Designing a nanobody against a Mesobacillus zeae carrier domain

The starting design is a 126-residue nanobody (VHH), modelled against a carrier domain-containing protein from Mesobacillus zeae.

Target: MDFDIPAGGLYLDTKLKDIDISVLKDVISSFSQDYKPRNDISMNDHLVDDLGIDSIALISLVISLEDHFHINITDDMMVPENFETVSSVSIMINTLLERLHG

Starting nanobody: QVQLVESGGGLVQAGGSLRLSCAASGNISSSLIVGWYRQTPGSQRELVATIWGYRSSYAGNTNYVDSVKGRFTISGDNAKNTVYLQMSSLKPEDTAVYYCNLVFLNRPTRQAAEYWGQGTQVTVSS

Predicted structure:
């Protein structure tokens, strides 16, 4: 097995169609009000209204998403629509991964 | 260091209008979210509206909670380092202390920073 993993942690395989939803929910869980468990988080949950993620938690979430998915959430992606629901965040991450790996 | 000062609160009749201002001192940098929150006694602060964007010379992207959509408008004037909340069709349930909140991401340190104002009282009488 001649797989070469770059320094600095895990990288997502560029051939995957979708990100690992369980990883996304784990990251979001750590910023939710009262640390709502991953199994209680729905893709349709609203980050603010359902998960209690306020502005400061949301900015901290951005940093964590960048680290876990090895992406740069550029300023053009810093819009409310990308952070409305868990599904919205997933779509934003997949868009950024497609930009990196075409 | 950023300081935030809210103004424009007061007593108003139901159906009336007020314009709140949040003036910031200091450097407002990129990756910035400015929000208005409100709080009644015995309750937690709740988000009302946000304006997103670090490019201050154009309208930023905005978001509102459902209870204020169509009635409240958040906007910015970067030349004055000021964000506004235009409130119209006010209802008694809008009575609260309104707080300005500013958050930004310091990319070199990879840390979020948060600042709050002291609040301005809005009282809507029936």
């Amino acid at each position: 097995m001649d797989f070469d993993i770059p320094a600095g942690g895990l990288y997502l395989d560029t051939k995957l169609k979708d990100i690992d939803i369980s990883v996304l929910k784990d990251v979001i869980s750590s910023f939710s009000q009262d640390y709502k468990p991953r199994n209680d988080i729905s893709m349709n949950d609203h980050l603010v209204d359902d998960l209690g993620i306020d502005s400061i938690a949301l900015i901290s979430l951005v940093i964590s998403l960048e680290d876990h998915f090895h992406i740069n959430i550029t300023d053009d992606m810093m819009v409310p629509e990308n952070f409305e629901t868990v599904s919205s965040v997933s779509i934003m991450i997949n868009t950024l991964l497609e930009r990196l790996h075409g | 260091q950023v300081q935030l000062v809210e103004s424009g609160g007061g007593l108003v009749q139901a159906g009336g209008s007020l314009r709140l201002s949040c003036a910031a001192s200091g450097n407002i940098s990129s990756s910035l979210i400015v929000g208005w929150y409100r709080q009644t006694p015995g309750s937690q602060r709740e988000l009302v509206a946000t304006i997103w964007g670090y490019r201050s010379s154009y309208a930023g992207n905005t978001n509102y909670v459902d209870s204020v959509k169509g009635r409240f408008t958040i906007s910015g004037d970067n030349a004055k380092n000021t964000v506004y909340l235009q409130m119209s069709s006010l209802k008694p349930e809008d009575t609260a202390v309104y707080y300005c909140n500013l958050v930004f991401l310091n990319r070199p340190t990879r840390q979020a920073a948060e600042y709050w104002g002291q609040g301005t009282q809005v009282t809507v009488s029936s």

Residues are numbered sequentially along each chain, not by an antibody scheme. All structures and binding effects here come from computer prediction, not from experiments.

The nanobody's CDR3 lies across a target helix, with V103, L105, A112 and E114 against a surface formed by the target's S55, I56, I59 and I63. Further along, its R107 and R110 meet the target's acidic E66 and D67. W52 of CDR2 rests in a nonpolar target patch running from L58 to F83. CDR1 and the framework add contacts, including hydrogen bonds from S31 to the target's D75 and from Y37 to the target's S55.

Every change is to the nanobody, and each mutant is made from and compared with the baseline, the best design so far.

1. Problem: What happens when CDR3 takes V103W and E114L?

Solution: Predicted affinity decreases sharply. In the baseline, V103 sits against the target's S55, I56 and I59, and E114 against I56, but the mutant cannot be placed reliably. Tryptophan may be too bulky for the valine's space, though the two changes are not separated. The baseline stays.

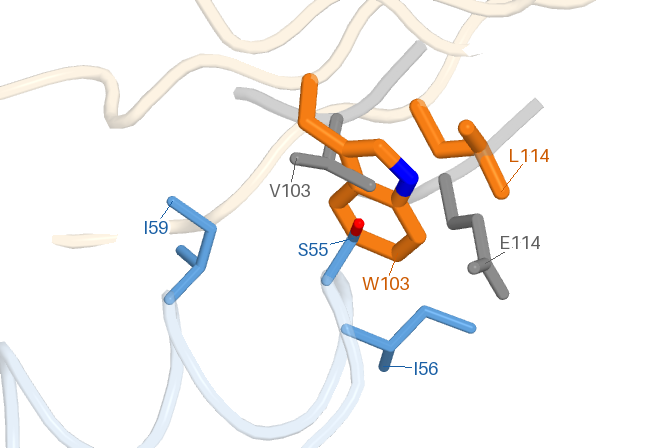
V103W and E114L near the target's S55, I56 and I59, with old side chains gray, new ones orange and target residues blue. Only one of the repeated predictions is pictured each time, with dashes for its possible hydrogen bonds; the text counts only contacts that most of the models share.

2. Problem: How does S31M in CDR1 fare with E114D in CDR3?

Solution: The mutant ranks lower and is dropped. Methionine lacks serine's hydroxyl, and the hydrogen bond to the target's D75 disappears, while the shorter D114 still touches the target's I56. New contacts from L32 and I33 to the target helix apparently do not compensate.

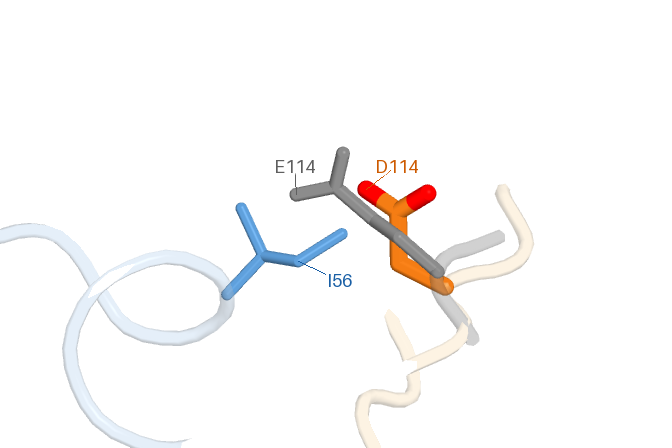
E114D beside the target's I56.

3. Problem: What follows from L105T and R110I, both in CDR3?

Solution: Predicted affinity decreases steeply, and the baseline holds. L105 normally covers the target's I59 and I63, while R110 forms salt bridges with its E66 and D67. Threonine offers less nonpolar surface and isoleucine no charge, so either could explain why no dependable binding position emerges.

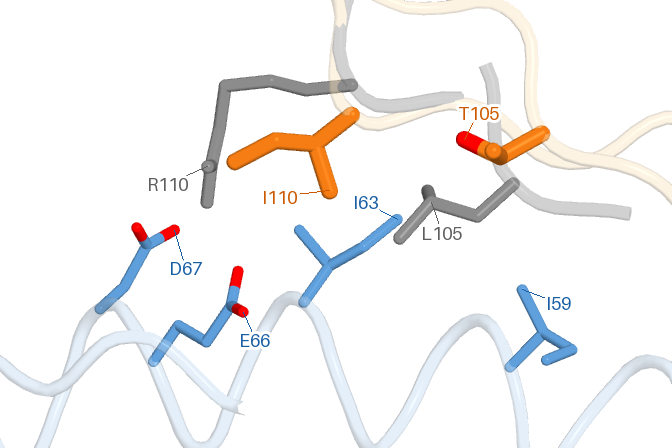
R110I and L105T laid onto the earlier design's pose, near the target's I59, I63, E66 and D67.

4. Problem: What do I33F in CDR1 and Y54F in CDR2 do?

Solution: The ranking is essentially unchanged, so the baseline remains. I33 touches the target's I59, and the larger F33 also reaches its S55 and L58. Neither residue at nanobody position 54 makes steady contact. R107 gains a salt bridge to the target's D75, but Y37 loses a hydrogen bond to the target's S55, among other shifts that may cancel out.

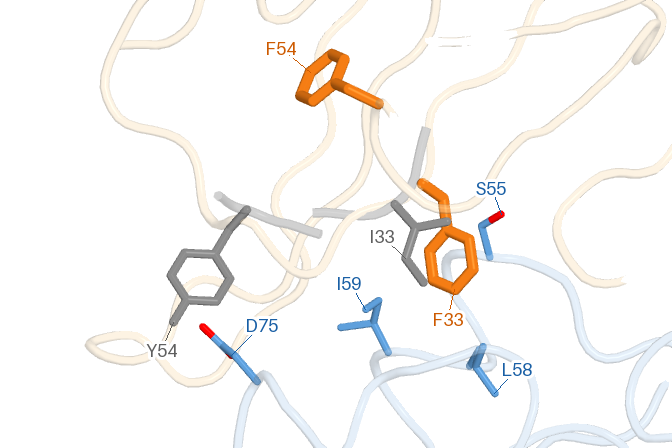
I33F and Y54F with the target's S55, L58, I59 and D75.

5. Problem: How does the design respond to I33E in CDR1 and T50D in CDR2?

Solution: It ranks far lower and is set aside. The baseline's I33 leans on the target's I59, and its T50 grazes the target's S55. The mutant has no trustworthy placement, plausibly because its new carboxylates would give up water without finding positive partners.

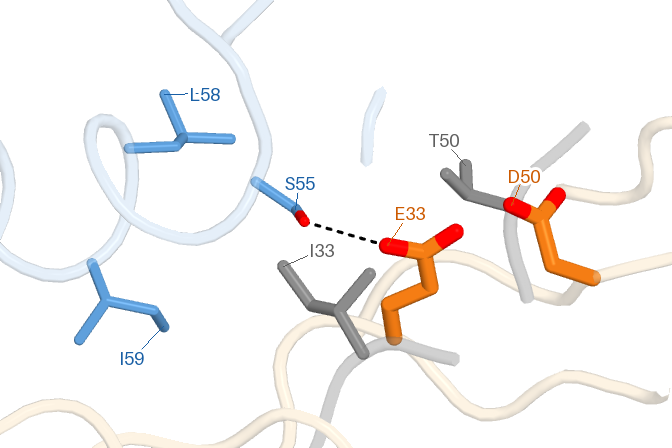
I33E and T50D near the target's S55, L58 and I59.

6. Problem: What comes of Y54Q in CDR2 with R110F in CDR3?

Solution: A large decrease in predicted affinity leaves the baseline in place. Nanobody position 54 has no steady partner before or after. F110 merely brushes the target's I63, where arginine pairs with its E66 and D67. Losing those salt bridges is the likelier cause, although Y37 also loses a hydrogen bond to the target's S55.

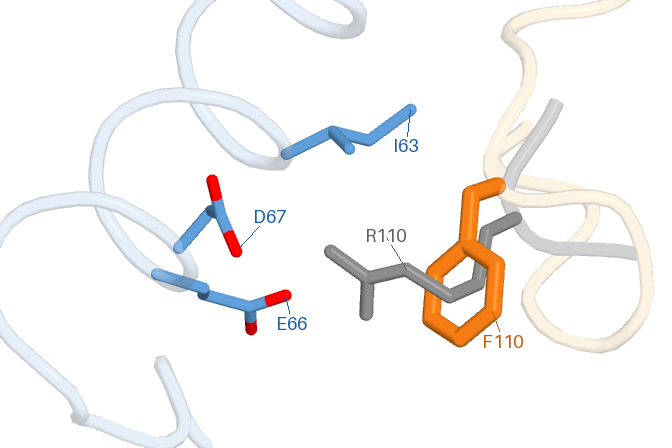
R110F with the target's I63, E66 and D67.

7. Problem: Where do S30Y in CDR1 and W52Y in CDR2 leave the design?

Solution: They leave it ranked much lower, and neither is kept. Nanobody position 30 only skims the target's D75 either way. Y52 retains the target's L58, V79 and P80 but loses M78 and F83, suggesting that a single ring fills this patch less well than tryptophan's fused rings.

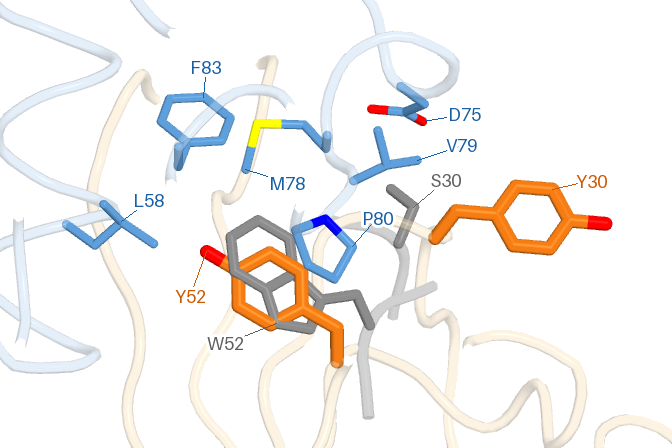
W52Y and S30Y with the target's L58, D75, M78, V79, P80 and F83.

8. Problem: What is the effect of R107E and R110F in CDR3?

Solution: Predicted affinity decreases greatly, so the baseline stands. Both arginines normally pair with the target's E66, and R107 also hydrogen-bonds to the backbone of the target's I73. The mutant's placement is unresolved, perhaps because it removes both positive charges and brings an acid to an acidic surface.

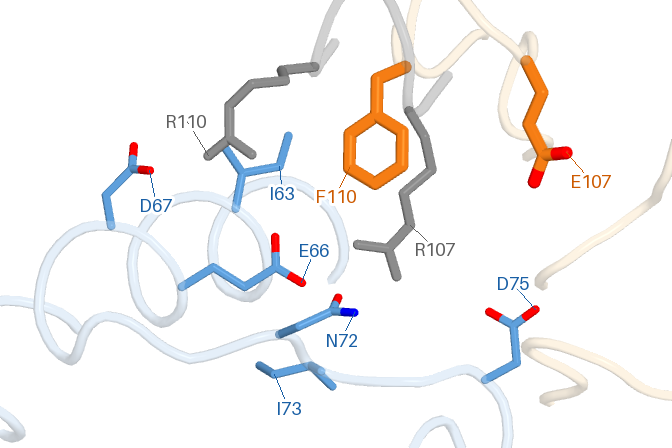
R110F and R107E laid onto the earlier design's pose, near the target's E66, D67, I73 and D75.

9. Problem: How do V103L and E114F in CDR3 compare with the baseline?

Solution: The mutant ranks lower and is not retained. L103 keeps valine's partners on the target, S55, I56 and I59, and F114 still meets I56. Elsewhere, S31, Y37 and W52 lose contacts with the target's D75, S55 and M78, respectively. The bigger side chains may nudge the nanobody out of register.

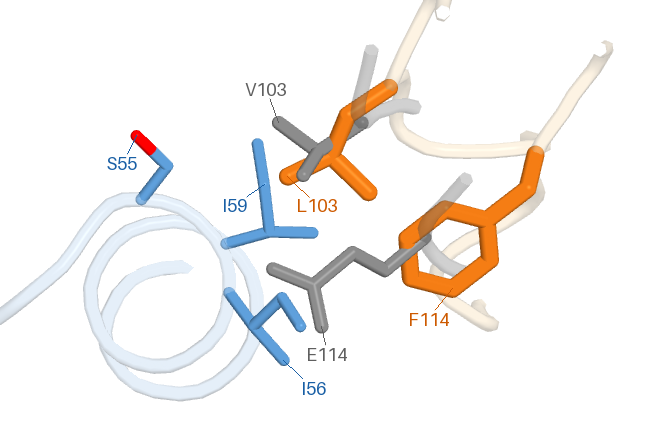
V103L and E114F against the target's S55, I56 and I59.

10. Problem: What results from W52H and Y54R in CDR2?

Solution: The baseline stays, as predicted affinity decreases markedly. Y54 has no steady target contact to lose, whereas W52 spans the target's L58, M78, V79, P80 and F83. The smaller, more polar histidine probably suits that patch poorly, but with no credible model of the complex, the arginine's role stays open.

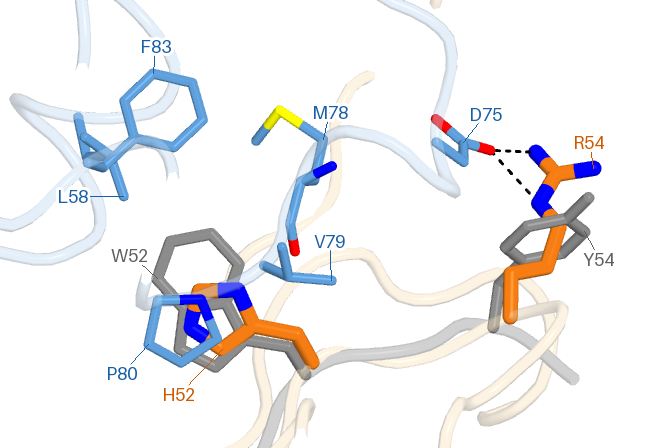
W52H and Y54R near the target's L58, M78, V79, P80 and F83.

11. Problem: What if CDR3 combines V103L with E114Y?

Solution: This mutant ranks far lower and is discarded. The nanobody shifts: L103 loses the target's I56, Y114 scarcely reaches it, and S31 and Y37 lose hydrogen bonds to the target. Only a hydroxyl distinguishes this design from mutant 9, so that group seems to deepen the loss, perhaps through crowding.

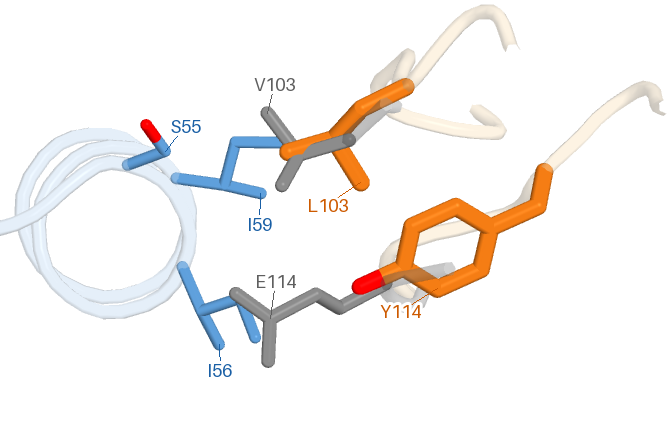
V103L and E114Y with the target's S55, I56 and I59.

12. Problem: How does L32Y in CDR1 fare with Y54S in CDR2?

Solution: Predicted affinity increases, and this mutant becomes the baseline. Neither position touches the target steadily, before or after. Elsewhere, N101 gains the target's I56, I33 moves from the target's I59 to S55, and S31 trades its hydrogen bond to the target's D75 for simple contact. These shifts do not clearly explain the gain, which may come from loop shape.

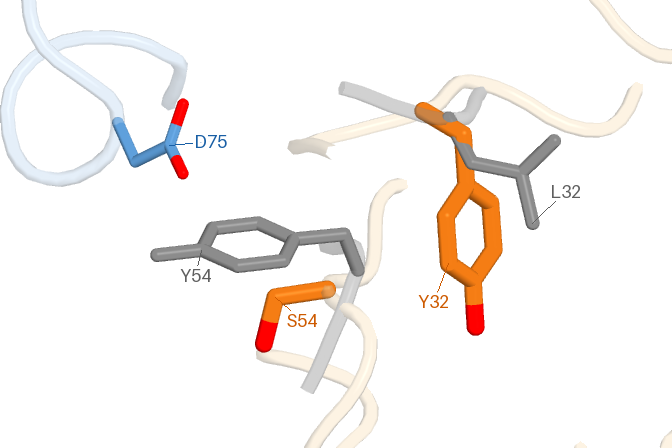
Y54S and L32Y with the target's D75.

13. Problem: What happens with W52R in CDR2 and R107P in CDR3?

Solution: The ranking falls far lower, and the baseline is kept. Arginine brings charge to W52's nonpolar site. Proline constrains the backbone and cannot replace R107's bonds, which in this baseline reach the target's E66, N72, I73 and D75. Either change could account for the lack of a reliable binding position.

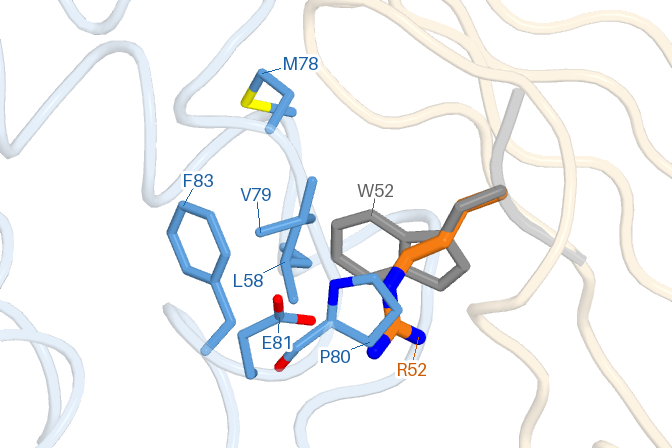
W52R laid onto the earlier design's pose, near the target's L58, M78, V79, P80 and F83.

14. Problem: What do R107I and A112V do in CDR3?

Solution: Predicted affinity decreases heavily, and both changes are dropped. Isoleucine cannot form R107's salt bridges with the target's E66 and D75, and valine adds bulk where A112 meets the target's I59. The mutant's placement is too uncertain to show which matters more.

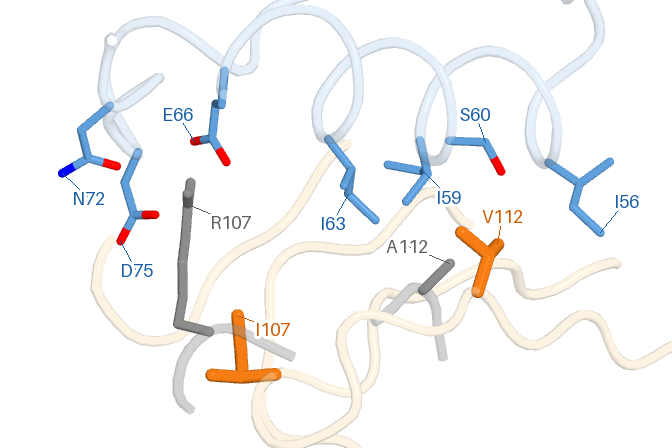
R107I and A112V near the target's I59, E66, N72 and D75.

15. Problem: How does the design respond to P108A and E114A in CDR3?

Solution: It ranks higher and is the new baseline, also carrying L32Y and Y54S. Nanobody position 108 stays without a steady partner, and A114 touches the target's I56 as glutamate did. S31 regains its hydrogen bond to the target's D75, and I33 again meets the target's I59. A small, uncharged neighbour may suit I56, or removing proline may let the loop settle.

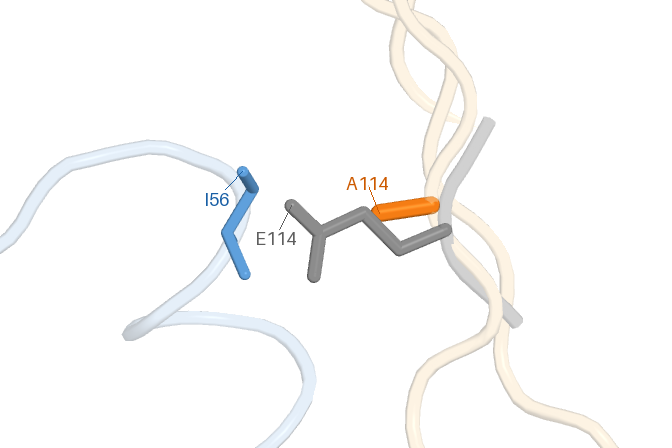
E114A beside the target's I56.

16. Problem: What follows from I33F in CDR1 with R110E in CDR3?

Solution: Predicted affinity decreases sharply, leaving the baseline as it is. I33 normally contacts the target's S55 and I59, and R110 its E66 and D67, but the mutant cannot be positioned with confidence. Since I33F is tolerated in mutant 4, albeit on an earlier baseline, repulsion between E110 and those acids is the stronger suspect.

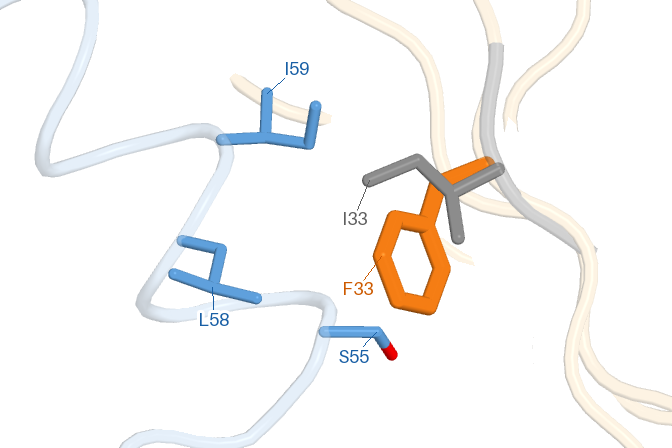
I33F near the target's S55, L58 and I59.

17. Problem: And if I33F is paired with V103E in CDR3?

Solution: The mutant ranks much lower and is not adopted. F33 keeps isoleucine's target partners. E103 hydrogen-bonds to the target's S55 and still touches I56 but loses I59, while S31 loses its hold on the target's D75 and M78. The new bond probably cannot repay the cost of placing a charge among isoleucines.

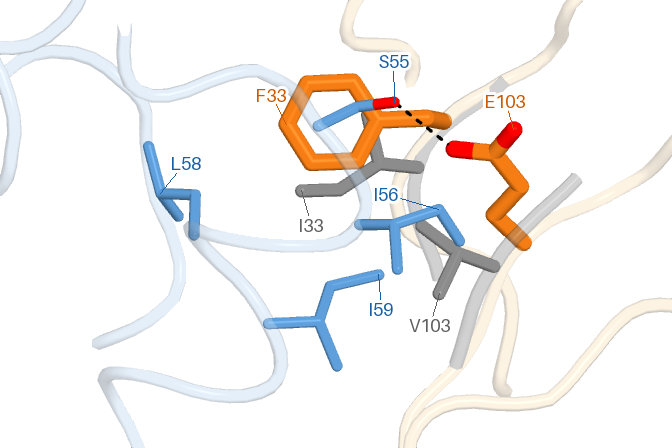
V103E and I33F with the target's S55, I56, L58 and I59.

18. Problem: What comes of N101D and Q111D in CDR3?

Solution: Predicted affinity decreases substantially, and the baseline holds. Position 101 swaps contact with the target's I56 for a hydrogen bond to its S55, while position 111 only grazes the target's I63 either way. K69 gains a salt bridge to the target's D49, but S31 and W52 lose contacts with the target's D75 and L58. Extra negative charge may be unwelcome on this acidic target.

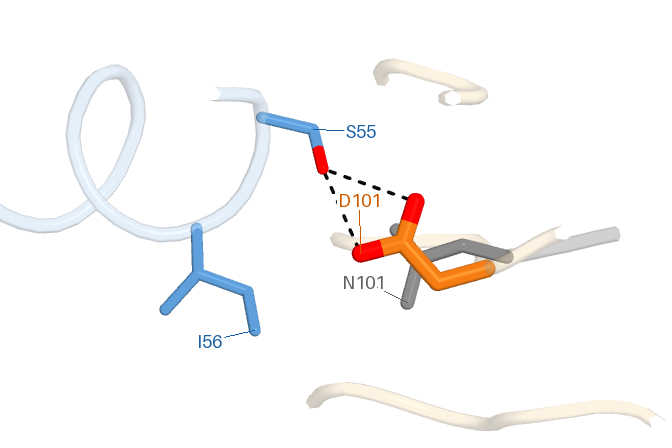
N101D with the target's S55 and I56.

The best design overall is mutant 15, which carries L32Y, Y54S, P108A and E114A. It ranks far higher than the start, and its interface is predicted with confidence.

Final nanobody: QVQLVESGGGLVQAGGSLRLSCAASGNISSSYIVGWYRQTPGSQRELVATIWGSRSSYAGNTNYVDSVKGRFTISGDNAKNTVYLQMSSLKPEDTAVYYCNLVFLNRATRQAAAYWGQGTQVTVSS

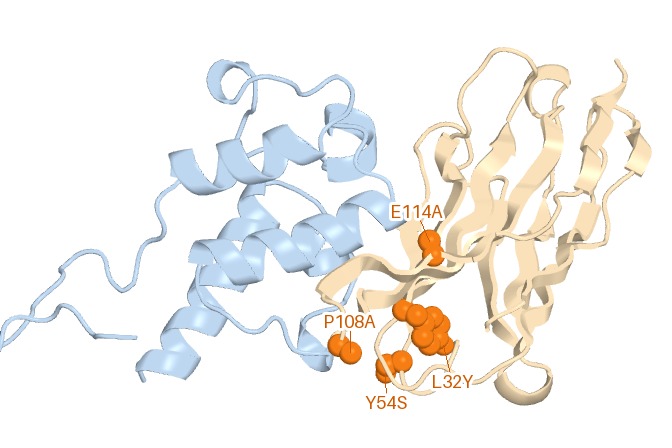
The whole final complex, with the target pale blue, the nanobody pale orange and side chains that differ from the start as orange spheres.

What does this target want from a binder? Because the changes come in pairs, lessons about single positions are inferences. The predictions favor a large aromatic side chain, W52, on the target's L58, M78, V79, P80 and F83. They favor positive, hydrogen-bonding side chains, R107 and R110, at the target's acidic E66 and D67. Along the target's I56, I59 and I63, they favor modest nonpolar residues: I33, V103, L105, A112 and A114. The nanobody's S31 and Y37 supply hydroxyls for the target's D75 and S55.

The predictions argue against replacing W52 or either arginine, adding bulk at nanobody positions 103 and 114, and bringing acids to the interface. Positions without steady target contact still deserve attention, since the nanobody's 32, 54 and 108 account for most of the changes carried forward.